# Minibinder substitutions against a Vulcanisaeta VOC domain-containing protein

The target was a VOC domain-containing protein from Vulcanisaeta.

Target sequence: MKSPLVAAREVLGLGGVRLDHVAVAVKSAEDAVGKYRKLGFRVKGPVVVEGQGVKVYMVLLNNNARIELIEPLGPNTTASKFIEKRGEGLHHIALSVDDLESFIELAREAGLEVVGQPSVGAEGIVVFIHPRSLNGVLLELVQHDGH

Starting binder: SSDDDEKKKKKFRRKQQKALAKVASILWKPIEAGGDEEDMEEAIKKARKIVRRARRRIRRSKFRKAMRKLLSKMEKLVEIFDKMLEEMKKKKKQ

All structures and effects on binding were computed, not measured by experiment.

## Arg13Gly/Lys73Ile/Leu77Ala

Introducing Arg13Gly/Lys73Ile/Leu77Ala into the starting binder brought a large decline in predicted binding. No reliable complex emerged. In binder helix 3, Leu77 had rested against target Ala8, Val11 and Leu12, and Lys73 had touched target Val11 and paired with Asp99. Binder Arg13, in helix 1, had grazed target Glu101. Losing nonpolar bulk and positive charge together may explain the result.

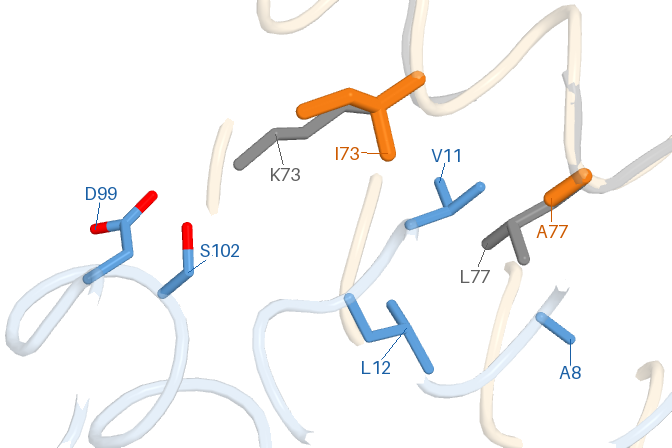
Leu77Ala and Lys73Ile laid onto the earlier pose near target Ala8, Val11, Leu12 and Asp99, with old side chains gray, new ones orange and target residues blue. Each close-up shows one of several predicted models, with close polar atoms joined by dashes; the discussion ignores those that don't recur across predictions.

## Trp28Met/Ile31Val/Lys76Gln

For the Trp28Met/Ile31Val/Lys76Gln mutant, predicted binding strength grew. In helix 1, Met28 kept the tryptophan's contacts with target Leu5 and Ala8 but left Arg9. Val31 still touched target Leu5, and Gln76 target Val11. Binder Glu32 reached target Leu5 and binder Phe81 reached Pro4, although binder Leu77 lost Leu12. Smaller side chains may have let the helices settle differently. This became the best design so far.

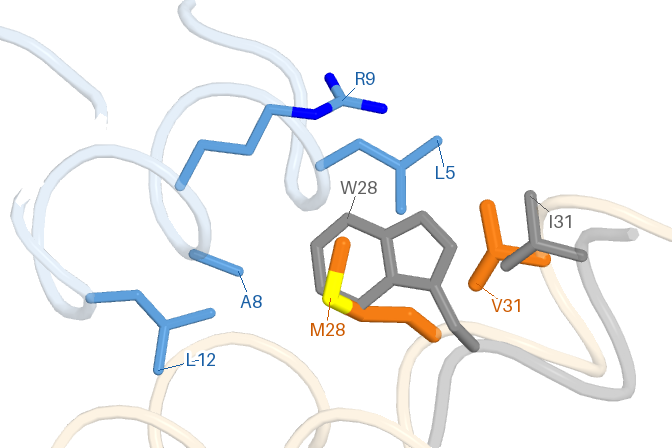
Trp28Met and Ile31Val with target Leu5, Ala8, Arg9 and Leu12.

## Arg13Tyr/Glu32Met

For predicted binding, Arg13Tyr/Glu32Met was harmful. Tyr13 lost the arginine's faint contact with target Glu101, while Met32 touched target Leu5 as the glutamate had. Both substitutions removed a charge near an oppositely charged target residue (Glu101 and Arg9), a possible reason for the decline. Neither was kept.

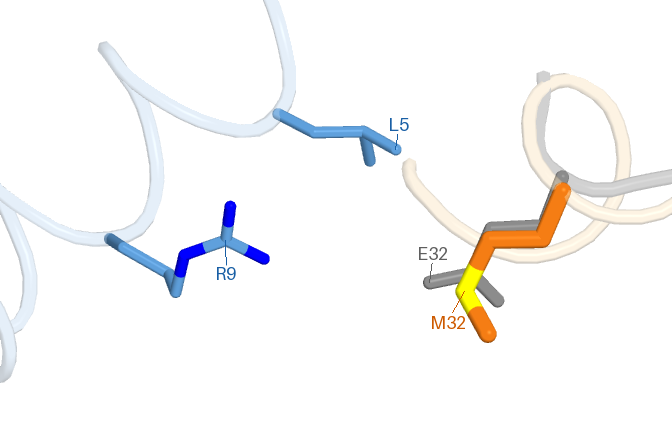
Glu32Met with target Leu5 and Arg9.

## Lys18Arg/Ser25Asp/Val31Thr

With Lys18Arg/Ser25Asp/Val31Thr, all in helix 1, modelled binding got worse. Arg18 only brushed target Glu105, which the lysine had leaned against. Asp25 brought a negative charge close to target Glu109, and Thr31 put a hydroxyl beside target Leu5. Charge repulsion and lost nonpolar surface were both plausible costs, and the mutant was dropped.

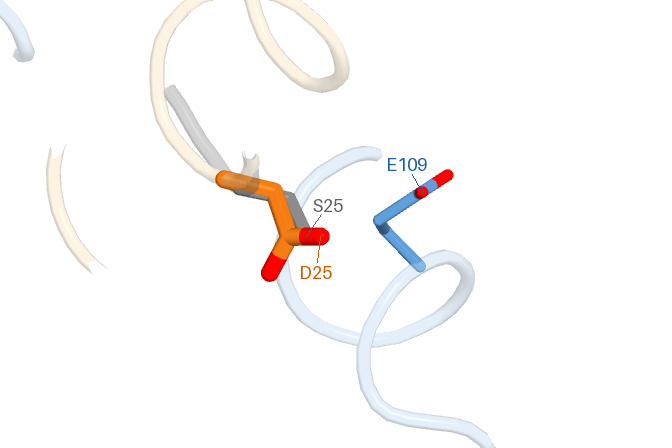
Ser25Asp with target Glu109.

## Lys18Gln/Phe81Met

Predicted binding under Lys18Gln/Phe81Met was impaired. Gln18 still lay against target Glu105, but without a complementary charge. In helix 3, Met81 only skimmed target Pro4 and Ala8, which the phenylalanine had covered. The broad ring probably suited these small nonpolar residues better. Neither substitution was retained.

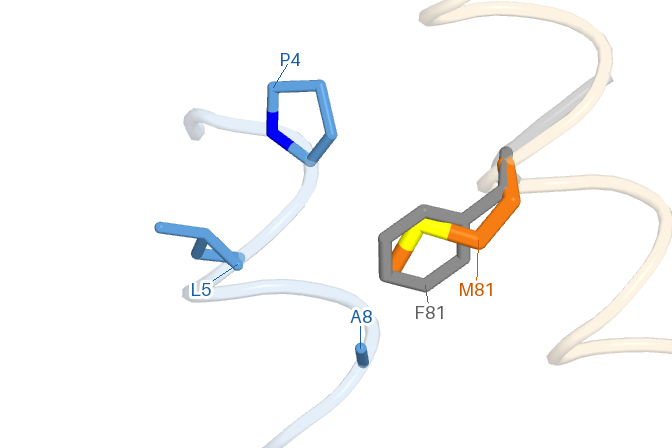
Phe81Met with target Pro4, Leu5 and Ala8.

## Gln17Leu/Asp82Glu

Next to the best design so far, Gln17Leu/Asp82Glu was predicted to bind better. Leu17 gave up the glutamine's hydrogen bond to target Glu101 but lay across Glu101, Ser102 and Glu105, whose carbon atoms offer some nonpolar surface. Binder Arg13 gained a salt bridge to target Glu101, and binder Leu77 regained Leu12. Position 82 stayed off the interface, making Leu17 the likelier contributor, though it was not tested alone. Both substitutions were carried forward.

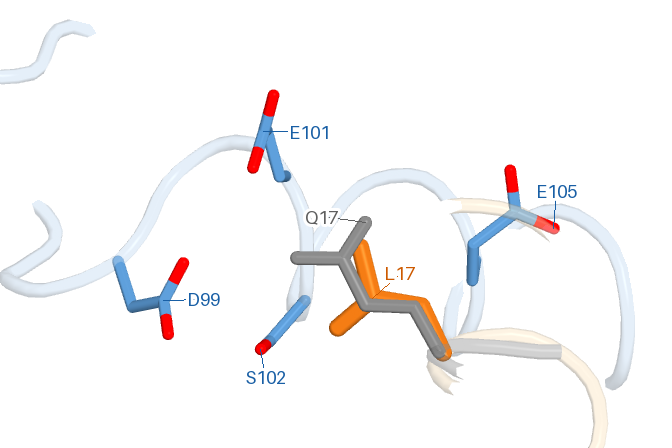
Gln17Leu with target Asp99, Glu101, Ser102 and Glu105.

## Gln16Ile/Ala21Ser/Gln76Lys

Introducing Gln16Ile/Ala21Ser/Gln76Lys lowered predicted binding. Binder Ala21 had nestled among target Glu105, Leu106 and Glu109, whereas serine kept only Glu109. A hydroxyl may have been unwelcome beside the leucine. Position 16 had no lasting target contact either way, Lys76 still touched target Val11, and binder Leu77 lost Leu12. The mutant was set aside.

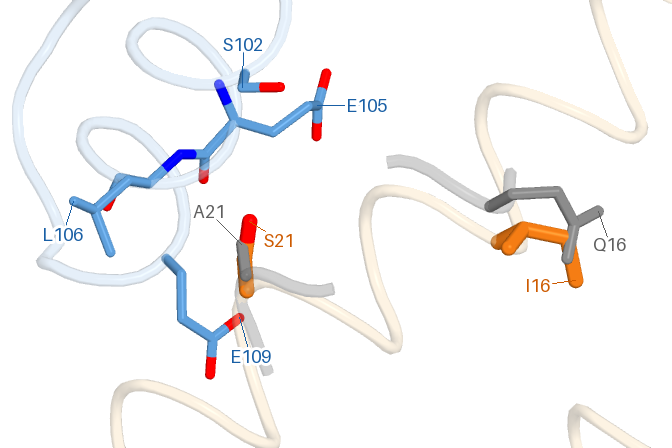
Ala21Ser and Gln16Ile with target Ser102, Glu105, Leu106 and Glu109.

## Ala24Gly/Ile44Leu

For the Ala24Gly/Ile44Leu mutant, predicted binding strength held about steady. Removing the methyl at binder position 24 nearly erased its contact with target Leu12, but binder Met28 now reached that leucine, perhaps compensating. Target Asp99 switched its salt bridge from binder Lys73 to Arg13. Position 44, in helix 2, stayed clear of the target. The best design so far was unchanged.

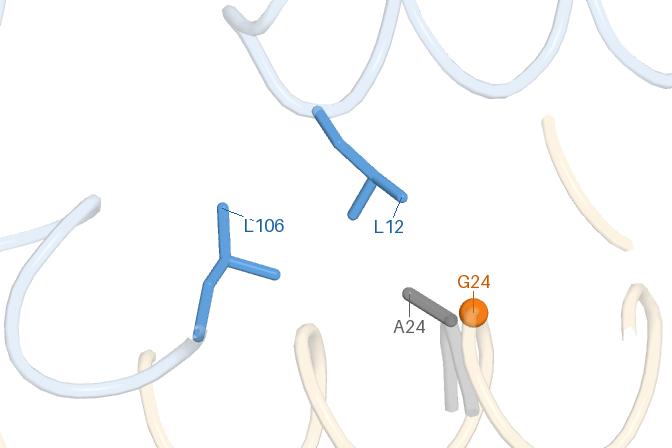
Ala24Gly with target Leu12 and Leu106.

## Arg13His/Leu20Phe/Ala24Pro

For predicted binding, Arg13His/Leu20Phe/Ala24Pro was very harmful. The binder could not be placed with confidence. Binder Leu20 and Ala24 had both touched target Leu12, and Arg13 had paired with target Glu101. Proline may have distorted helix 1, phenylalanine may have crowded the leucine, and mostly neutral histidine would pair poorly with glutamate. None was kept.

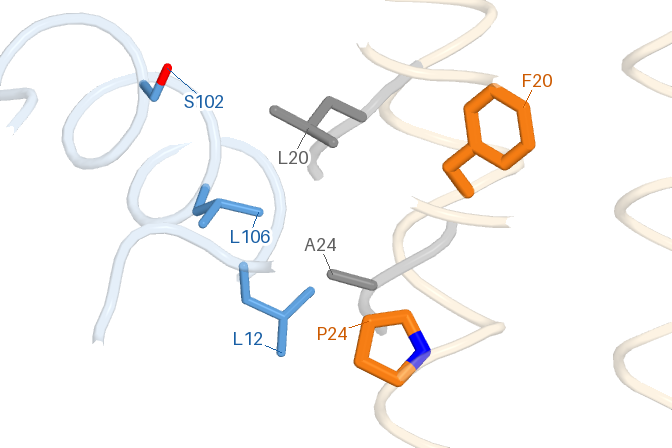
Ala24Pro and Leu20Phe with target Leu12, Ser102 and Leu106.

## Ser25Tyr/Ala54Asn

With Ser25Tyr/Ala54Asn, modelled binding got worse. Binder Ser25 had touched target Glu109, but the tyrosine found no stable partner in this mutant. Binder Met28 gained contact with target Arg9. Position 54 remained off the interface, though asparagine favors helices less than alanine and might have unsettled helix 2. The contacts did not establish a cause, and the pair was dropped.

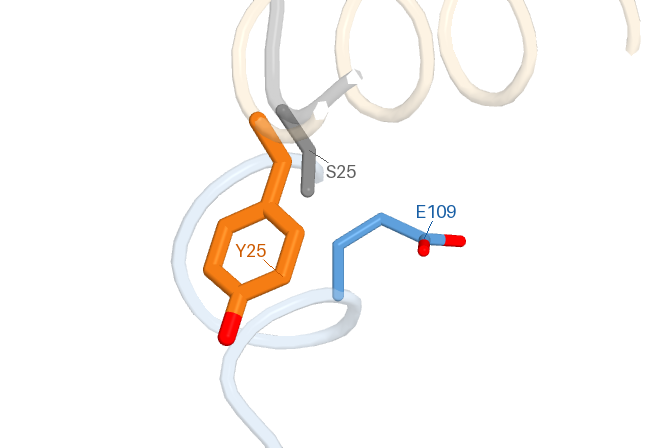
Ser25Tyr with target Glu109.

## Leu20Ile/Ile80Val

Predicted binding under Leu20Ile/Ile80Val was severely impaired. No dependable binding arrangement was found. Binder Leu20 had met target Leu12, and binder Ile80 target Pro4 and Ala7. Both replacements stayed hydrophobic, so shape or reach probably mattered: isoleucine branches nearer the backbone than leucine, and valine is shorter than isoleucine. Both were discarded.

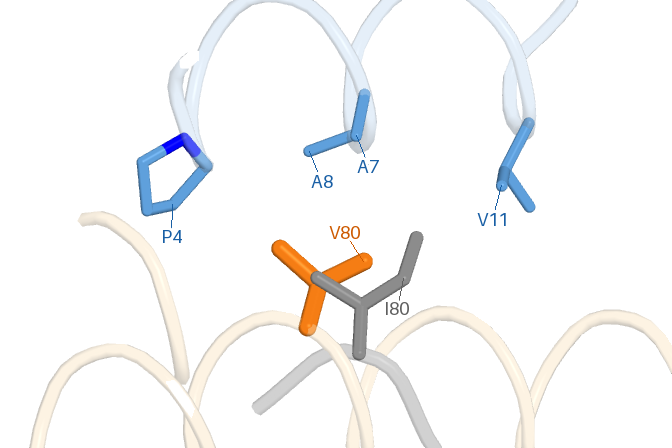
Ile80Val with target Pro4, Ala7, Ala8 and Val11.

## Lys18Arg/Ala24Gly

Compared with the best design so far, Lys18Arg/Ala24Gly was predicted to bind better. Arg18 formed a salt bridge with target Glu105, which the lysine had only rested against. Gly24 again eased away from target Leu12 as binder Met28 reached it, and target Asp99 again switched to binder Arg13. Those shifts had brought no gain in Ala24Gly/Ile44Leu, which pointed toward the new bridge. However, Arg18 had made no such bridge alongside Asp25 and Thr31, so its value seemed to depend on context. Both substitutions were carried forward.

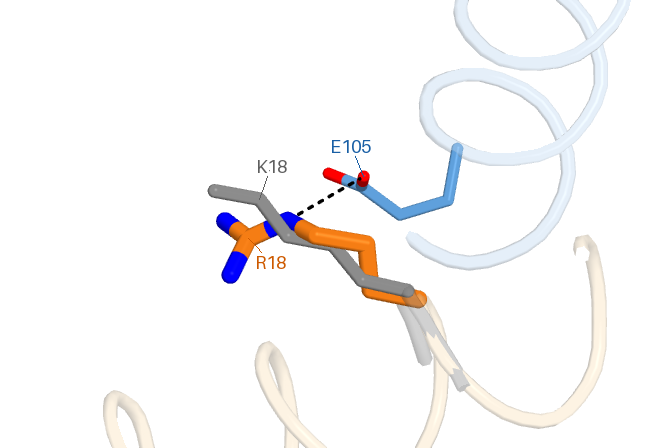
Lys18Arg with target Glu105.

## Met28Asn/Glu32Asp/Gln76Tyr

Introducing Met28Asn/Glu32Asp/Gln76Tyr caused a steep decline in predicted binding. The complex could not be modelled reliably. Binder Met28 had spanned target Leu5, Ala8 and Leu12, a hydrophobic patch poorly suited to asparagine. Binder Glu32 had touched target Leu5 and paired with Arg9, which aspartate might be too short to do. Tyr76 added bulk where glutamine had met target Val11. The mutant was dropped.

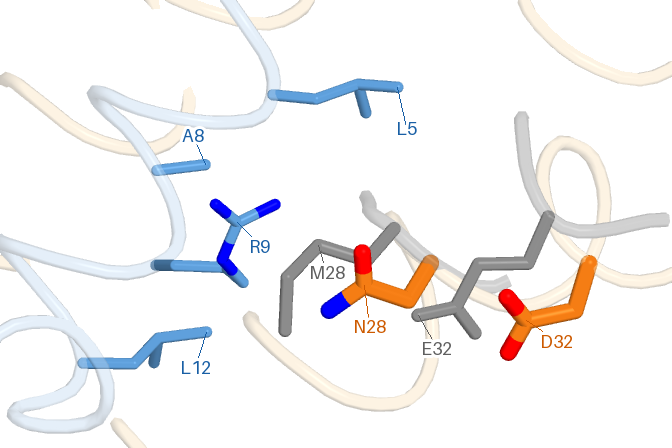
Met28Asn and Glu32Asp with target Leu5, Ala8, Arg9 and Leu12.

## Arg13Lys/Ser25Tyr

For the Arg13Lys/Ser25Tyr mutant, predicted binding strength grew. Lys13 kept the salt bridge to target Glu101 and lay against it, but let go of Asp99. Tyr25 traded the serine's hydrogen bond with target Glu109 for one to the Leu106 backbone, and covered Leu106, Glu109 and Ala110. Binder Ala21 lost target Glu105, and binder Gln76 lost Val11. Tyr25 had made no lasting contact in Ser25Tyr/Ala54Asn, so its fit probably depended on the other changes, perhaps the space left by Gly24. This became the best design so far.

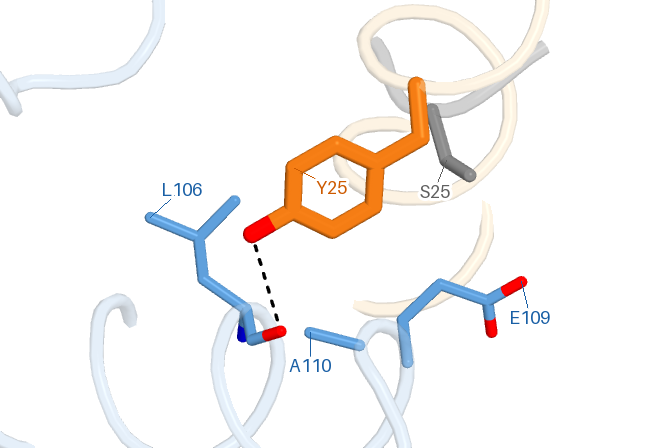
Ser25Tyr with target Leu106, Glu109 and Ala110.

## Leu17Phe/Phe81Tyr

For predicted binding, Leu17Phe/Phe81Tyr was highly damaging. No trustworthy complex was obtained. Binder Leu17 had fitted against target Glu101, Ser102 and Glu105, and binder Phe81 against target Pro4 and Ala8. A ring may have been too bulky at the first site, or a hydroxyl too polar at the second. Neither was kept.

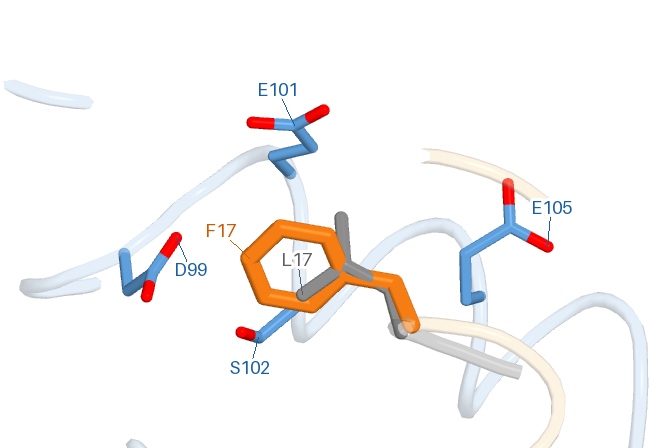
Leu17Phe with target Asp99, Glu101, Ser102 and Glu105.

## Final design

The best design overall carried Arg13Lys/Gln17Leu/Lys18Arg/Ala24Gly/Ser25Tyr/Trp28Met/Ile31Val/Lys76Gln/Asp82Glu. It was predicted to bind far better than the starting binder, with a confidently modelled interface.

Final binder: SSDDDEKKKKKFKRKQLRALAKVGYILMKPVEAGGDEEDMEEAIKKARKIVRRARRRIRRSKFRKAMRKLLSKMEQLVEIFEKMLEEMKKKKKQ

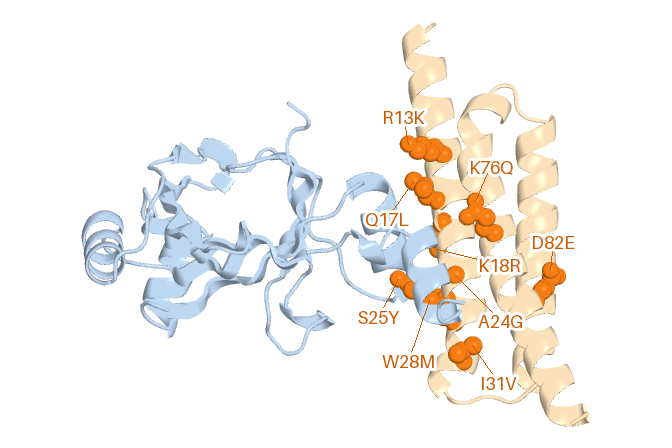
The whole final complex, with the target pale blue, the binder pale orange and side chains that differ from the start as orange spheres.

## What the predictions favor

On the target helix from Pro4 to Leu12, the predictions favored closely fitted nonpolar side chains. Binder Leu20, Met28 and Val31 in helix 1 and Leu77, Ile80, Phe81 and Met84 in helix 3 supplied them, with Glu32 pairing with target Arg9 at the edge.

On the acidic target helix from Glu101 to Ala110, they favored a positive charge at binder position 13, leucine at 17, alanine at 21 and, in a design with Lys13 and Gly24, tyrosine at 25. Arg18 accompanied a gain, but its salt bridge was absent from the final model.

They disfavored mutants that put an acid beside target Glu109, proline within binder helix 1, polar groups at binder positions 21, 28, 31 or 81, or differently shaped side chains at 20, 77 or 80. Every substitution was tested with others, so these preferences remain inferences.